The target was a protein-tyrosine-phosphatase from Microbacterium sp., and the sequence used may represent a single domain of the protein.

Target sequence: MTHRLLFVCAANVCRSPSMAFFFANALGEGRDDWSIESRGVRGTRPRRMCDSATAFIADRPAGVEFAHEHRAAPLTAEDVLAADLIIAASREERGGVARLAPDARDRTFTLREALALSEVGAVRGSSAPQATGEPSPTLADFARLLDARRGRLAEPATARRLRGPLRLADPQDFPDFHSESRRRHRAMLGELRAAVDELETRVVGFLGMTPALPSGRRGSAEA

The binding site was a largely helical patch with adjoining loop residues, and design against it began from a minibinder of 64 residues.

Starting binder sequence: SEEEREREALRRLKRELERLFREIRGPKAEEYKRKIQKRIREIDEGSASVVLVEAFIEQVRRLN

Here is the predicted structure of the unmutated complex.
Amino acid sequence: MTHRLLFVCAANVCRSPSMAFFFANALGEGRDDWSIESRGVRGTRPRRMCDSATAFIADRPAGVEFAHEHRAAPLTAEDVLAADLIIAASREERGGVARLAPDARDRTFTLREALALSEVGAVRGSSAPQATGEPSPTLADFARLLDARRGRLAEPATARRLRGPLRLADPQDFPDFHSESRRRHRAMLGELRAAVDELETRVVGFLGMTPALPSGRRGSAEA
Amino acid sequence: SEEEREREALRRLKRELERLFREIRGPKAEEYKRKIQKRIREIDEGSASVVLVEAFIEQVRRLN
Repeated sequence: MTHRLLFVCAANVCRSPSMAFFFANALGEGRDDWSIESRGVRGTRPRRMCDSATAFIADRPAGVEFAHEHRAAPLTAEDVLAADLIIAASREERGGVARLAPDARDRTFTLREALALSEVGAVRGSSAPQATGEPSPTLADFARLLDARRGRLAEPATARRLRGPLRLADPQDFPDFHSESRRRHRAMLGELRAAVDELETRVVGFLGMTPALPSGRRGSAEA
Repeated sequence: SEEEREREALRRLKRELERLFREIRGPKAEEYKRKIQKRIREIDEGSASVVLVEAFIEQVRRLN
């Protein structure tokens, strides 16, 4: 069984390849049952990652190779059909997925939406296990959980989570920053990484997986 | 022009890649020699990115 996670943004040169890299990096080694990919919802040529995203990930293990190998690719209906969970950078790209494959709405969320919905109240733990060998939860099960909670984004506690620490004018979106200063681009990539790291924590916890060791040197004493 | 400055930067980076190719040692040397050659070809073909080549050079330097 392969967990198929798909990240999407407009051009597939900055936000979505960064999200895919951040999730894979947080997931760590020895997770061979994952497919983590990214696409662009608008017509894209096979462009490289943008310079800001490249510089941002270059210090991470595999970051130079990831940036070197990445080529922007357009989202296809087959990509959408194969994915268990689809994460869009913004509502505009979530809309693009829906226009391409309307039946995928139930597993397509913006990043901030997915985070907010993942935090909505603990589901009562599994009903008492009735039979030995109950199937392990899947990434598709996680998507179904989020979809069942979708109407709760209007609740005050959920709306507060949607705003996040950036306090953006539109709390659901990580907008396209290609025209912003290098400093603002870096800050936004940092926020994007933090959001994806949190998503990975939620997904790994839901799947019952053992958390990976923190990236970086062992000499770093930070948890 | 900006394009001429970029080409001059890539020529300088190519010379540094050629130096690293000759000097790299260790258990990953053959793997990185192939990667260096690929970047040199990309510079020659006009498909290289300055930011990417700079990042790659820093990565190789950390191995030595």

On the target, the helical part of the site comprised Asp51, Thr54, Ala55, Ala58, Val64, Glu65, Ala67 and His68, while loops supplied Arg48 and Arg71. All structures and effects on binding described here were predicted by a model, and none was measured in a laboratory.

In the starting complex, the binder's second helix presented Lys35, which formed a salt bridge with target Glu65, and Lys38 and Arg39, which both rested against target His68. Glu42, on the same helix, paired with target Arg48 and met His68 through packing and a hydrogen bond. In the following loop, Ser47 made a backbone hydrogen bond to Arg48. From the binder's third helix, Val51 touched target Asp51 and Thr54, Leu52 lay among Arg48, Thr54, Ala67 and His68, and Phe56 and Gln59 both contacted Val64.

Each candidate carried one substitution, chosen by a script, and was compared with the working design, the best sequence found up to that point.

## Candidate 1: Q59E

The substitution Q59E, in the binder's third helix, was predicted to destabilize the complex severely. Gln59 had rested against target Val64, whereas the glutamate variant could not be placed on the target with confidence. Glutamate is about the size of glutamine but carries a negative charge, so repulsion from nearby target Glu65 was a plausible cause. The starting sequence remained the working design.

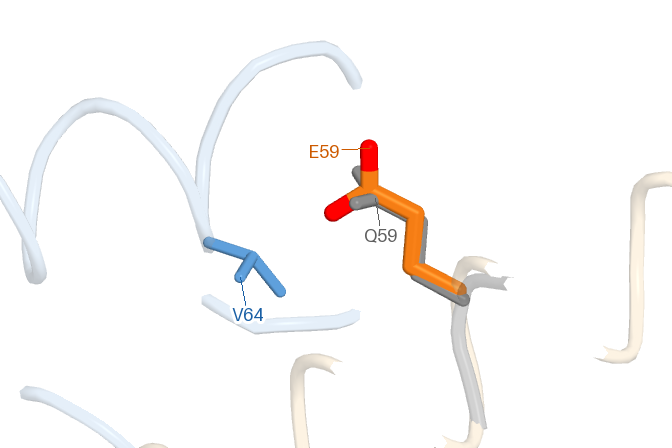
Q59E is shown beside target Val64, with the old side chain in gray, the new one in orange and the target residue in blue. These views use one predicted model apiece and draw its polar contacts as dashes; only those that persist from model to model count as bonds in the text.

## Candidate 2: L52V

With L52V, also in the third helix, computed binding went down sharply. Leu52 had reached target Arg48, Thr54, Ala67 and His68, and with valine no reliable binding arrangement emerged. Valine is also hydrophobic, but it is shorter and branches closer to the backbone, so it probably could not span the same space. Leucine was retained.

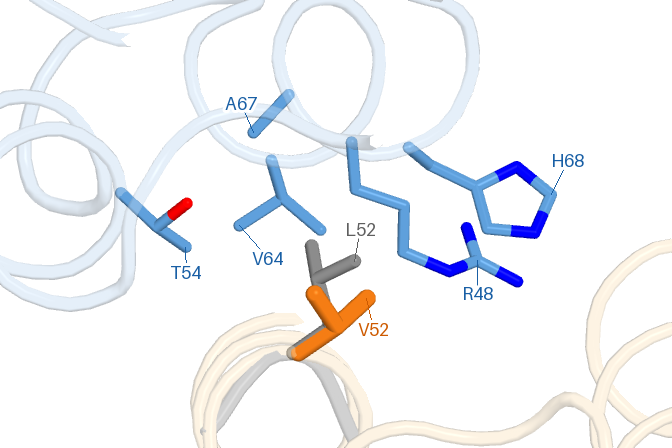
The L52V variant is overlaid on the earlier design's pose, with target Arg48, Thr54, Val64, Ala67 and His68.

## Candidate 3: R39Y

In the second helix, R39Y was predicted to improve binding greatly. Both the old arginine and the new tyrosine lay against target His68, so the gain was not explained by a new partner. An aromatic ring offers histidine a broad, rigid surface, which may have suited it better than a flexible, positively charged side chain. R39Y entered the working design.

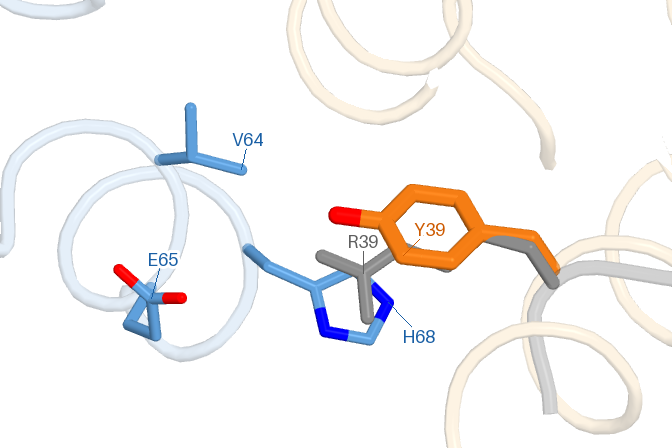
R39Y is shown with target Val64, Glu65 and His68.

## Candidate 4: S47T

The loop substitution S47T left computed binding essentially unchanged. Threonine made the same backbone hydrogen bond to target Arg48 as serine had. A bond of this kind can survive a small change of side chain, and the added methyl group found no further partner. The working design kept Ser47.

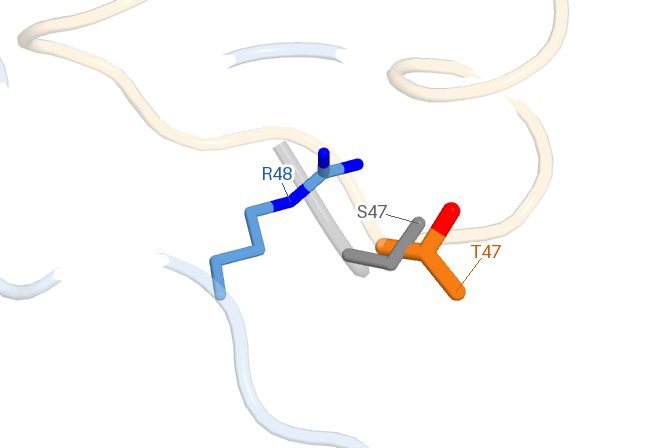
S47T is shown next to target Arg48.

## Candidate 5: Q59E

Applied to the design containing Tyr39, Q59E was predicted to impair binding greatly. Gln59 only grazed target Val64 in this working design, yet its replacement left the model without a dependable placement for the binder. So marginal a contact seemed unlikely to account for the loss, which suggested that the introduced charge was responsible. The substitution was rejected.

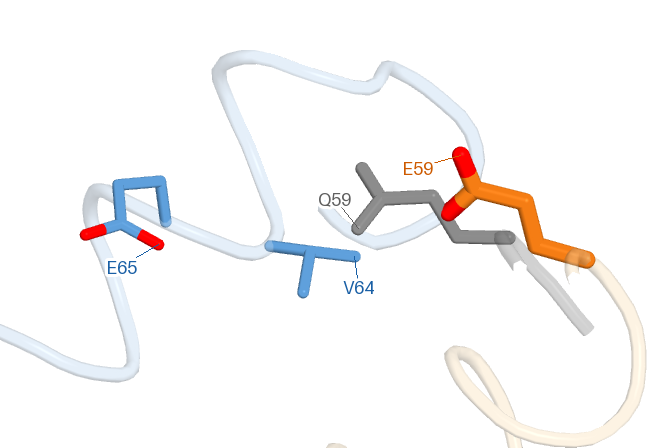
Q59E is shown with target Val64 and Glu65.

## Candidate 6: K38V

Computed binding went up with K38V, in the second helix. Lys38 had leaned on target His68, while the shorter valine scarcely reached it, so direct contact did not explain the improvement. Removing a flexible, charged side chain may have helped the surrounding interface settle. In the resulting model, binder Gln59 sat against target Val64 and also formed a hydrogen bond to Glu65. K38V was carried forward alongside R39Y.

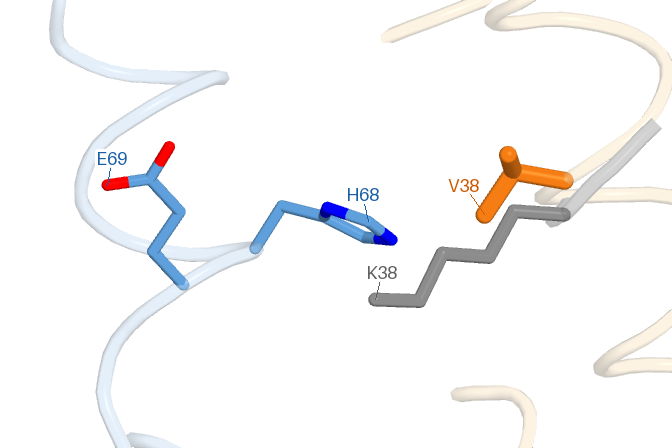
K38V is shown near target His68 and Glu69.

## Candidate 7: Q59E

In the presence of both Val38 and Tyr39, Q59E was predicted to destabilize the complex, although the penalty was smaller than before. Glu59 stayed against target Val64 but lacked the hydrogen bond to Glu65, and binder Val51 lost a contact it had acquired with target Ala55.

The amide of glutamine can donate a hydrogen bond to a carboxylate, which a charged glutamate cannot. Because the same substitution had also been unfavorable in designs without that bond, a negative charge near Glu65 was the explanation that best fitted all three results. Gln59 stayed.

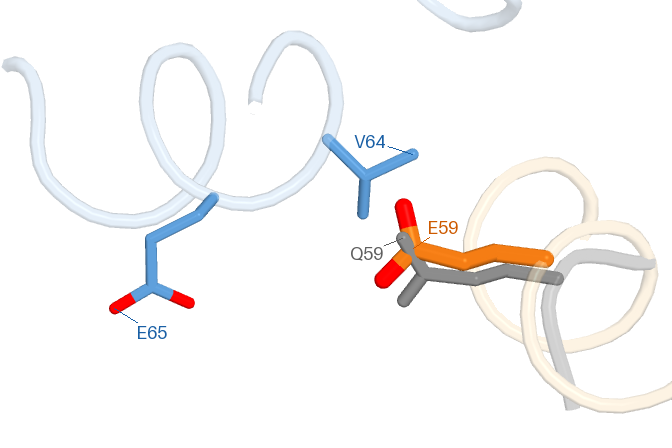
Target Val64 and Glu65 are drawn around the Q59E substitution.

## Candidate 8: S47T

When S47T was made in the updated working design, the predicted stability of the complex stayed about the same. The backbone hydrogen bond to target Arg48 again persisted. The loop appeared to accept either small hydroxyl-bearing residue, and serine was left in place.

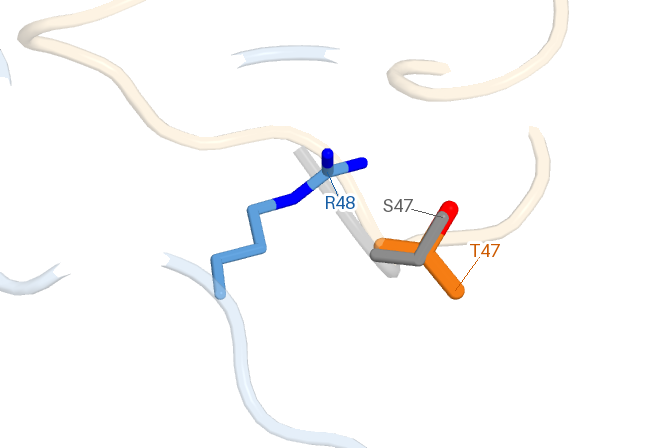
Target Arg48 is drawn beside the S47T substitution.

## Candidate 9: Y39S

The second-helix substitution Y39S brought a large fall in computed binding. Tyr39 had lain against target His68, but serine made no lasting contact with the target. The hydrogen bond between binder Gln59 and target Glu65 also disappeared. The ring may therefore have both covered His68 and steadied the binder so that the third helix could engage. Tyrosine was retained.

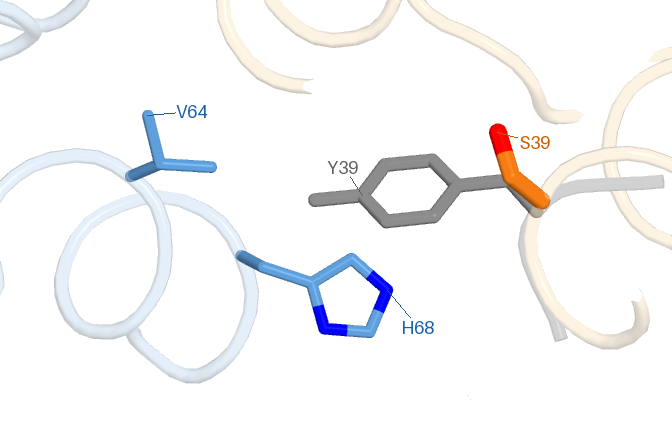
Y39S is shown with target Val64 and His68.

## Candidate 10: E30P

E30P, in the second helix, had no appreciable effect on predicted binding. Neither glutamate nor proline made a persistent contact with the target. Proline usually disrupts the middle of a helix but is often accepted near its beginning, which may explain the tolerance here. The substitution was not adopted.

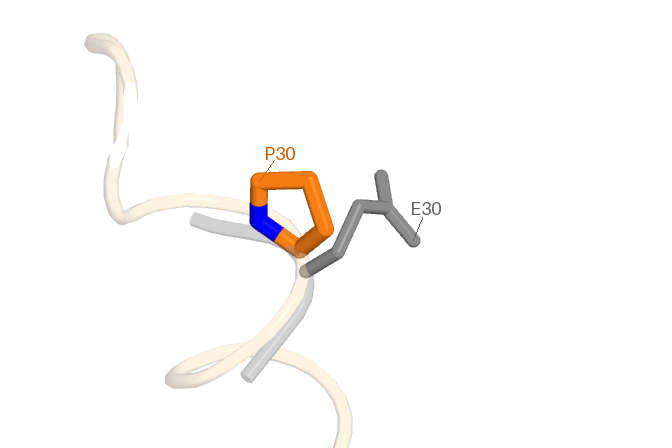
E30P is shown with no target residue close enough to be drawn.

## Candidate 11: R7K

Computed binding held roughly level with R7K, in the first helix. Neither side chain engaged the target steadily, and the exchange preserved a positive charge on a residue well suited to helices. It probably altered little that the target could sense, and the working design kept Arg7.

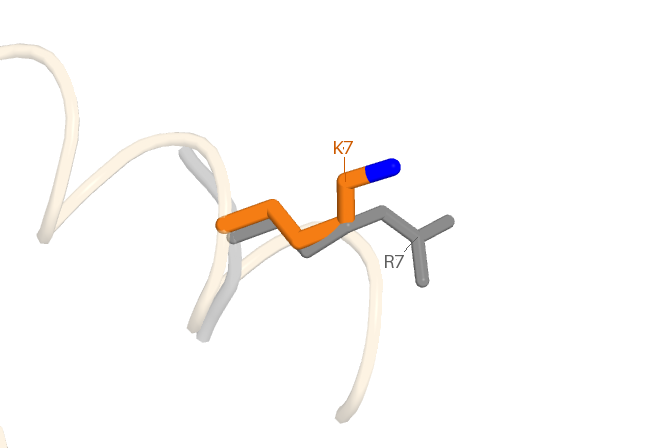
R7K is shown on the binder, with no target residue near enough to appear.

## Candidate 12: L52F

In the third helix, L52F was predicted to impair binding severely. Leu52 of the working design nestled among target Thr54, Ala67 and His68, whereas the phenylalanine variant had no convincing docked position. The rigid ring was probably too bulky for this space. Taken with the valine result, this suggested that the position required a particular size and shape as well as hydrophobicity. Leu52 remained.

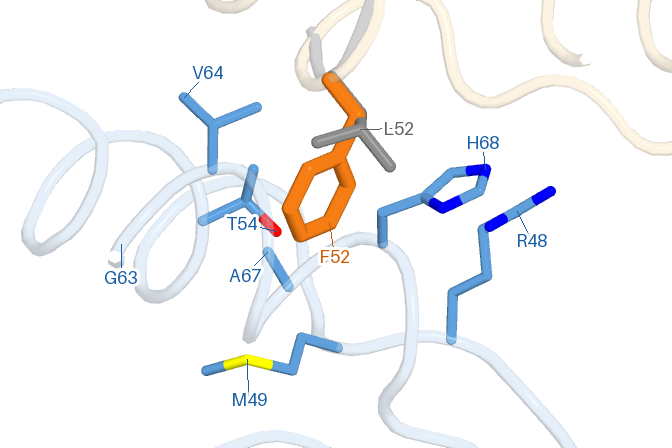
The L52F variant is overlaid on the earlier design's pose, among target residues including Arg48, Thr54, Ala67 and His68.

## Candidate 13: L52Q

Computed binding went down with L52Q. In place of leucine's packing against target Thr54, Ala67 and His68, glutamine formed hydrogen bonds to Arg48 and to the backbone of Ala67. Binder Val51 also lost contact with target Ala55. A polar group must give up bonds to water on entering an interface, so the new hydrogen bonds probably did not repay the lost nonpolar contact. The candidate was set aside.

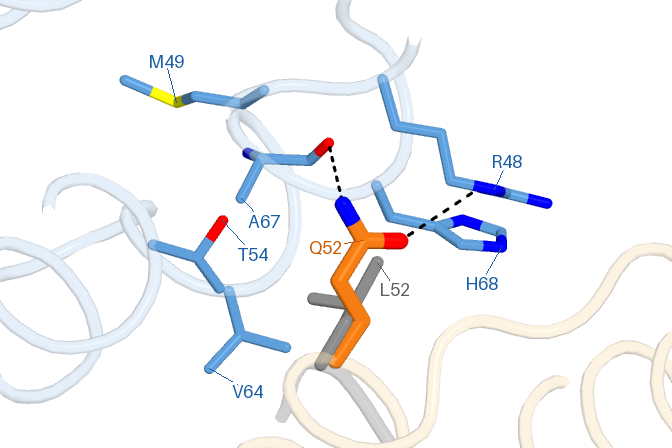
L52Q is shown with target Arg48, Met49, Thr54, Val64, Ala67 and His68.

## Candidate 14: L52S

At the same position, L52S was predicted to destabilize the complex greatly. The model could no longer settle on a trustworthy orientation for the binder. Serine was presumably too small and polar to replace leucine against target Thr54, Ala67 and His68, and too short to make the hydrogen bonds that may have softened the loss with glutamine. The working design was unchanged.

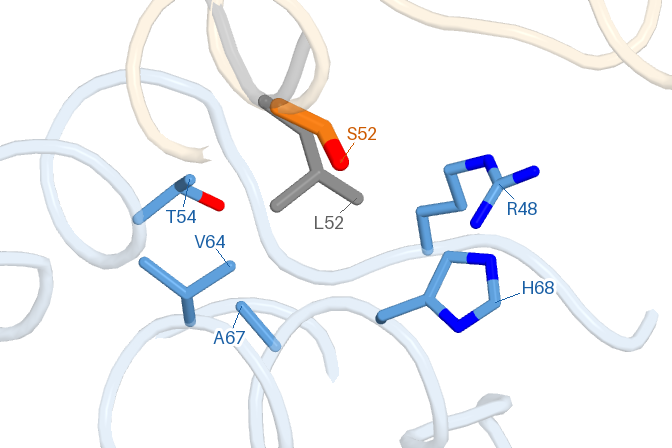
The L52S variant is superimposed on the earlier design's pose, with target Arg48, Thr54, Val64, Ala67 and His68.

## Candidate 15: E42W

A steep drop in computed binding followed E42W, in the second helix. Tryptophan still touched target His68 and formed a hydrogen bond to it, and it also reached Val64, but the salt bridge that Glu42 had made with Arg48 was gone.

The binder also shifted on the target. Its Glu6 now paired with target Arg48 and its Leu52 met Val64, while Lys35, Tyr39 and Phe56 lost their respective target partners, Glu65, His68 and Val64. The new contacts apparently did not compensate, although the effects of removing a charge and adding bulk could not be separated. Glu42 was kept.

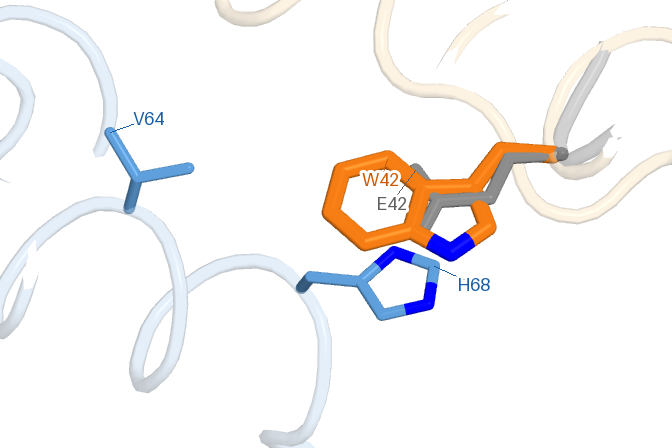
E42W is shown with target Val64 and His68, with the old binder overlaid on the new pose.

## Candidate 16: Y39I

Y39I, in the second helix, was predicted to impair binding by a wide margin. Isoleucine only brushed target His68, against which tyrosine had packed. Hydrophobic character alone thus seemed insufficient. Arginine, serine and isoleucine had all fared far worse than tyrosine, consistent with a need for the reach and flat face of its ring. Tyr39 was retained.

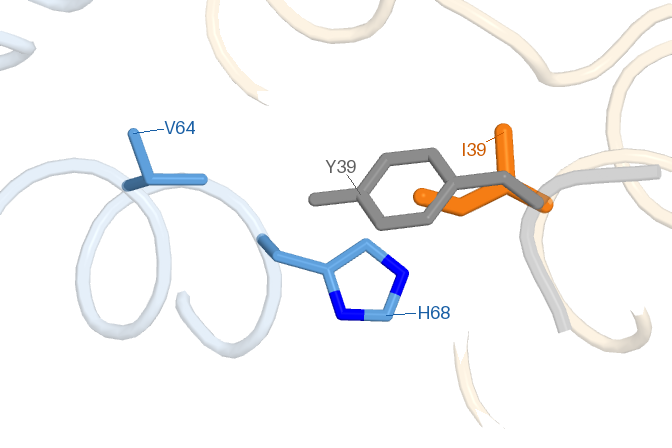
Y39I is shown beside target Val64 and His68.

## The resulting design and the preferences of the site

The best design overall was candidate 6, which carried R39Y and K38V. Its computed binding was far better than that of the starting sequence, and its interface was predicted with confidence.

Final binder sequence: SEEEREREALRRLKRELERLFREIRGPKAEEYKRKIQVYIREIDEGSASVVLVEAFIEQVRRLN

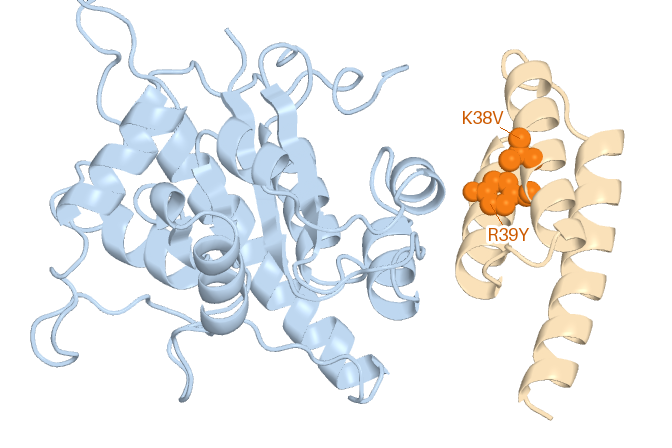
The whole final complex is shown with the target in pale blue, the binder in pale orange and the side chains that differ from the start as orange spheres.

The predictions favored an interface carried by the binder's second and third helices and gathered around target His68. The strongest preferences were for tyrosine at position 39, lying against that histidine; glutamate at 42, linking it with target Arg48; and leucine at 52, fitting among target Thr54, Ala67 and His68. Neutral glutamine was favored at 59, beside target Val64 and Glu65, and valine was preferred to lysine at 38 despite making little contact.

Binder Lys35 supplied a positive charge opposite target Glu65, while Val51 and Phe56 added nonpolar packing, although none of these was varied. Position 47 accepted serine or threonine, and the substitutions at 7 and 30, away from the interface, made little difference. The predictions argued against a negative charge at 59, a bulky aromatic in place of Glu42, the nonaromatic residues tried at 39, and smaller, larger or polar replacements for Leu52, even one that formed new hydrogen bonds.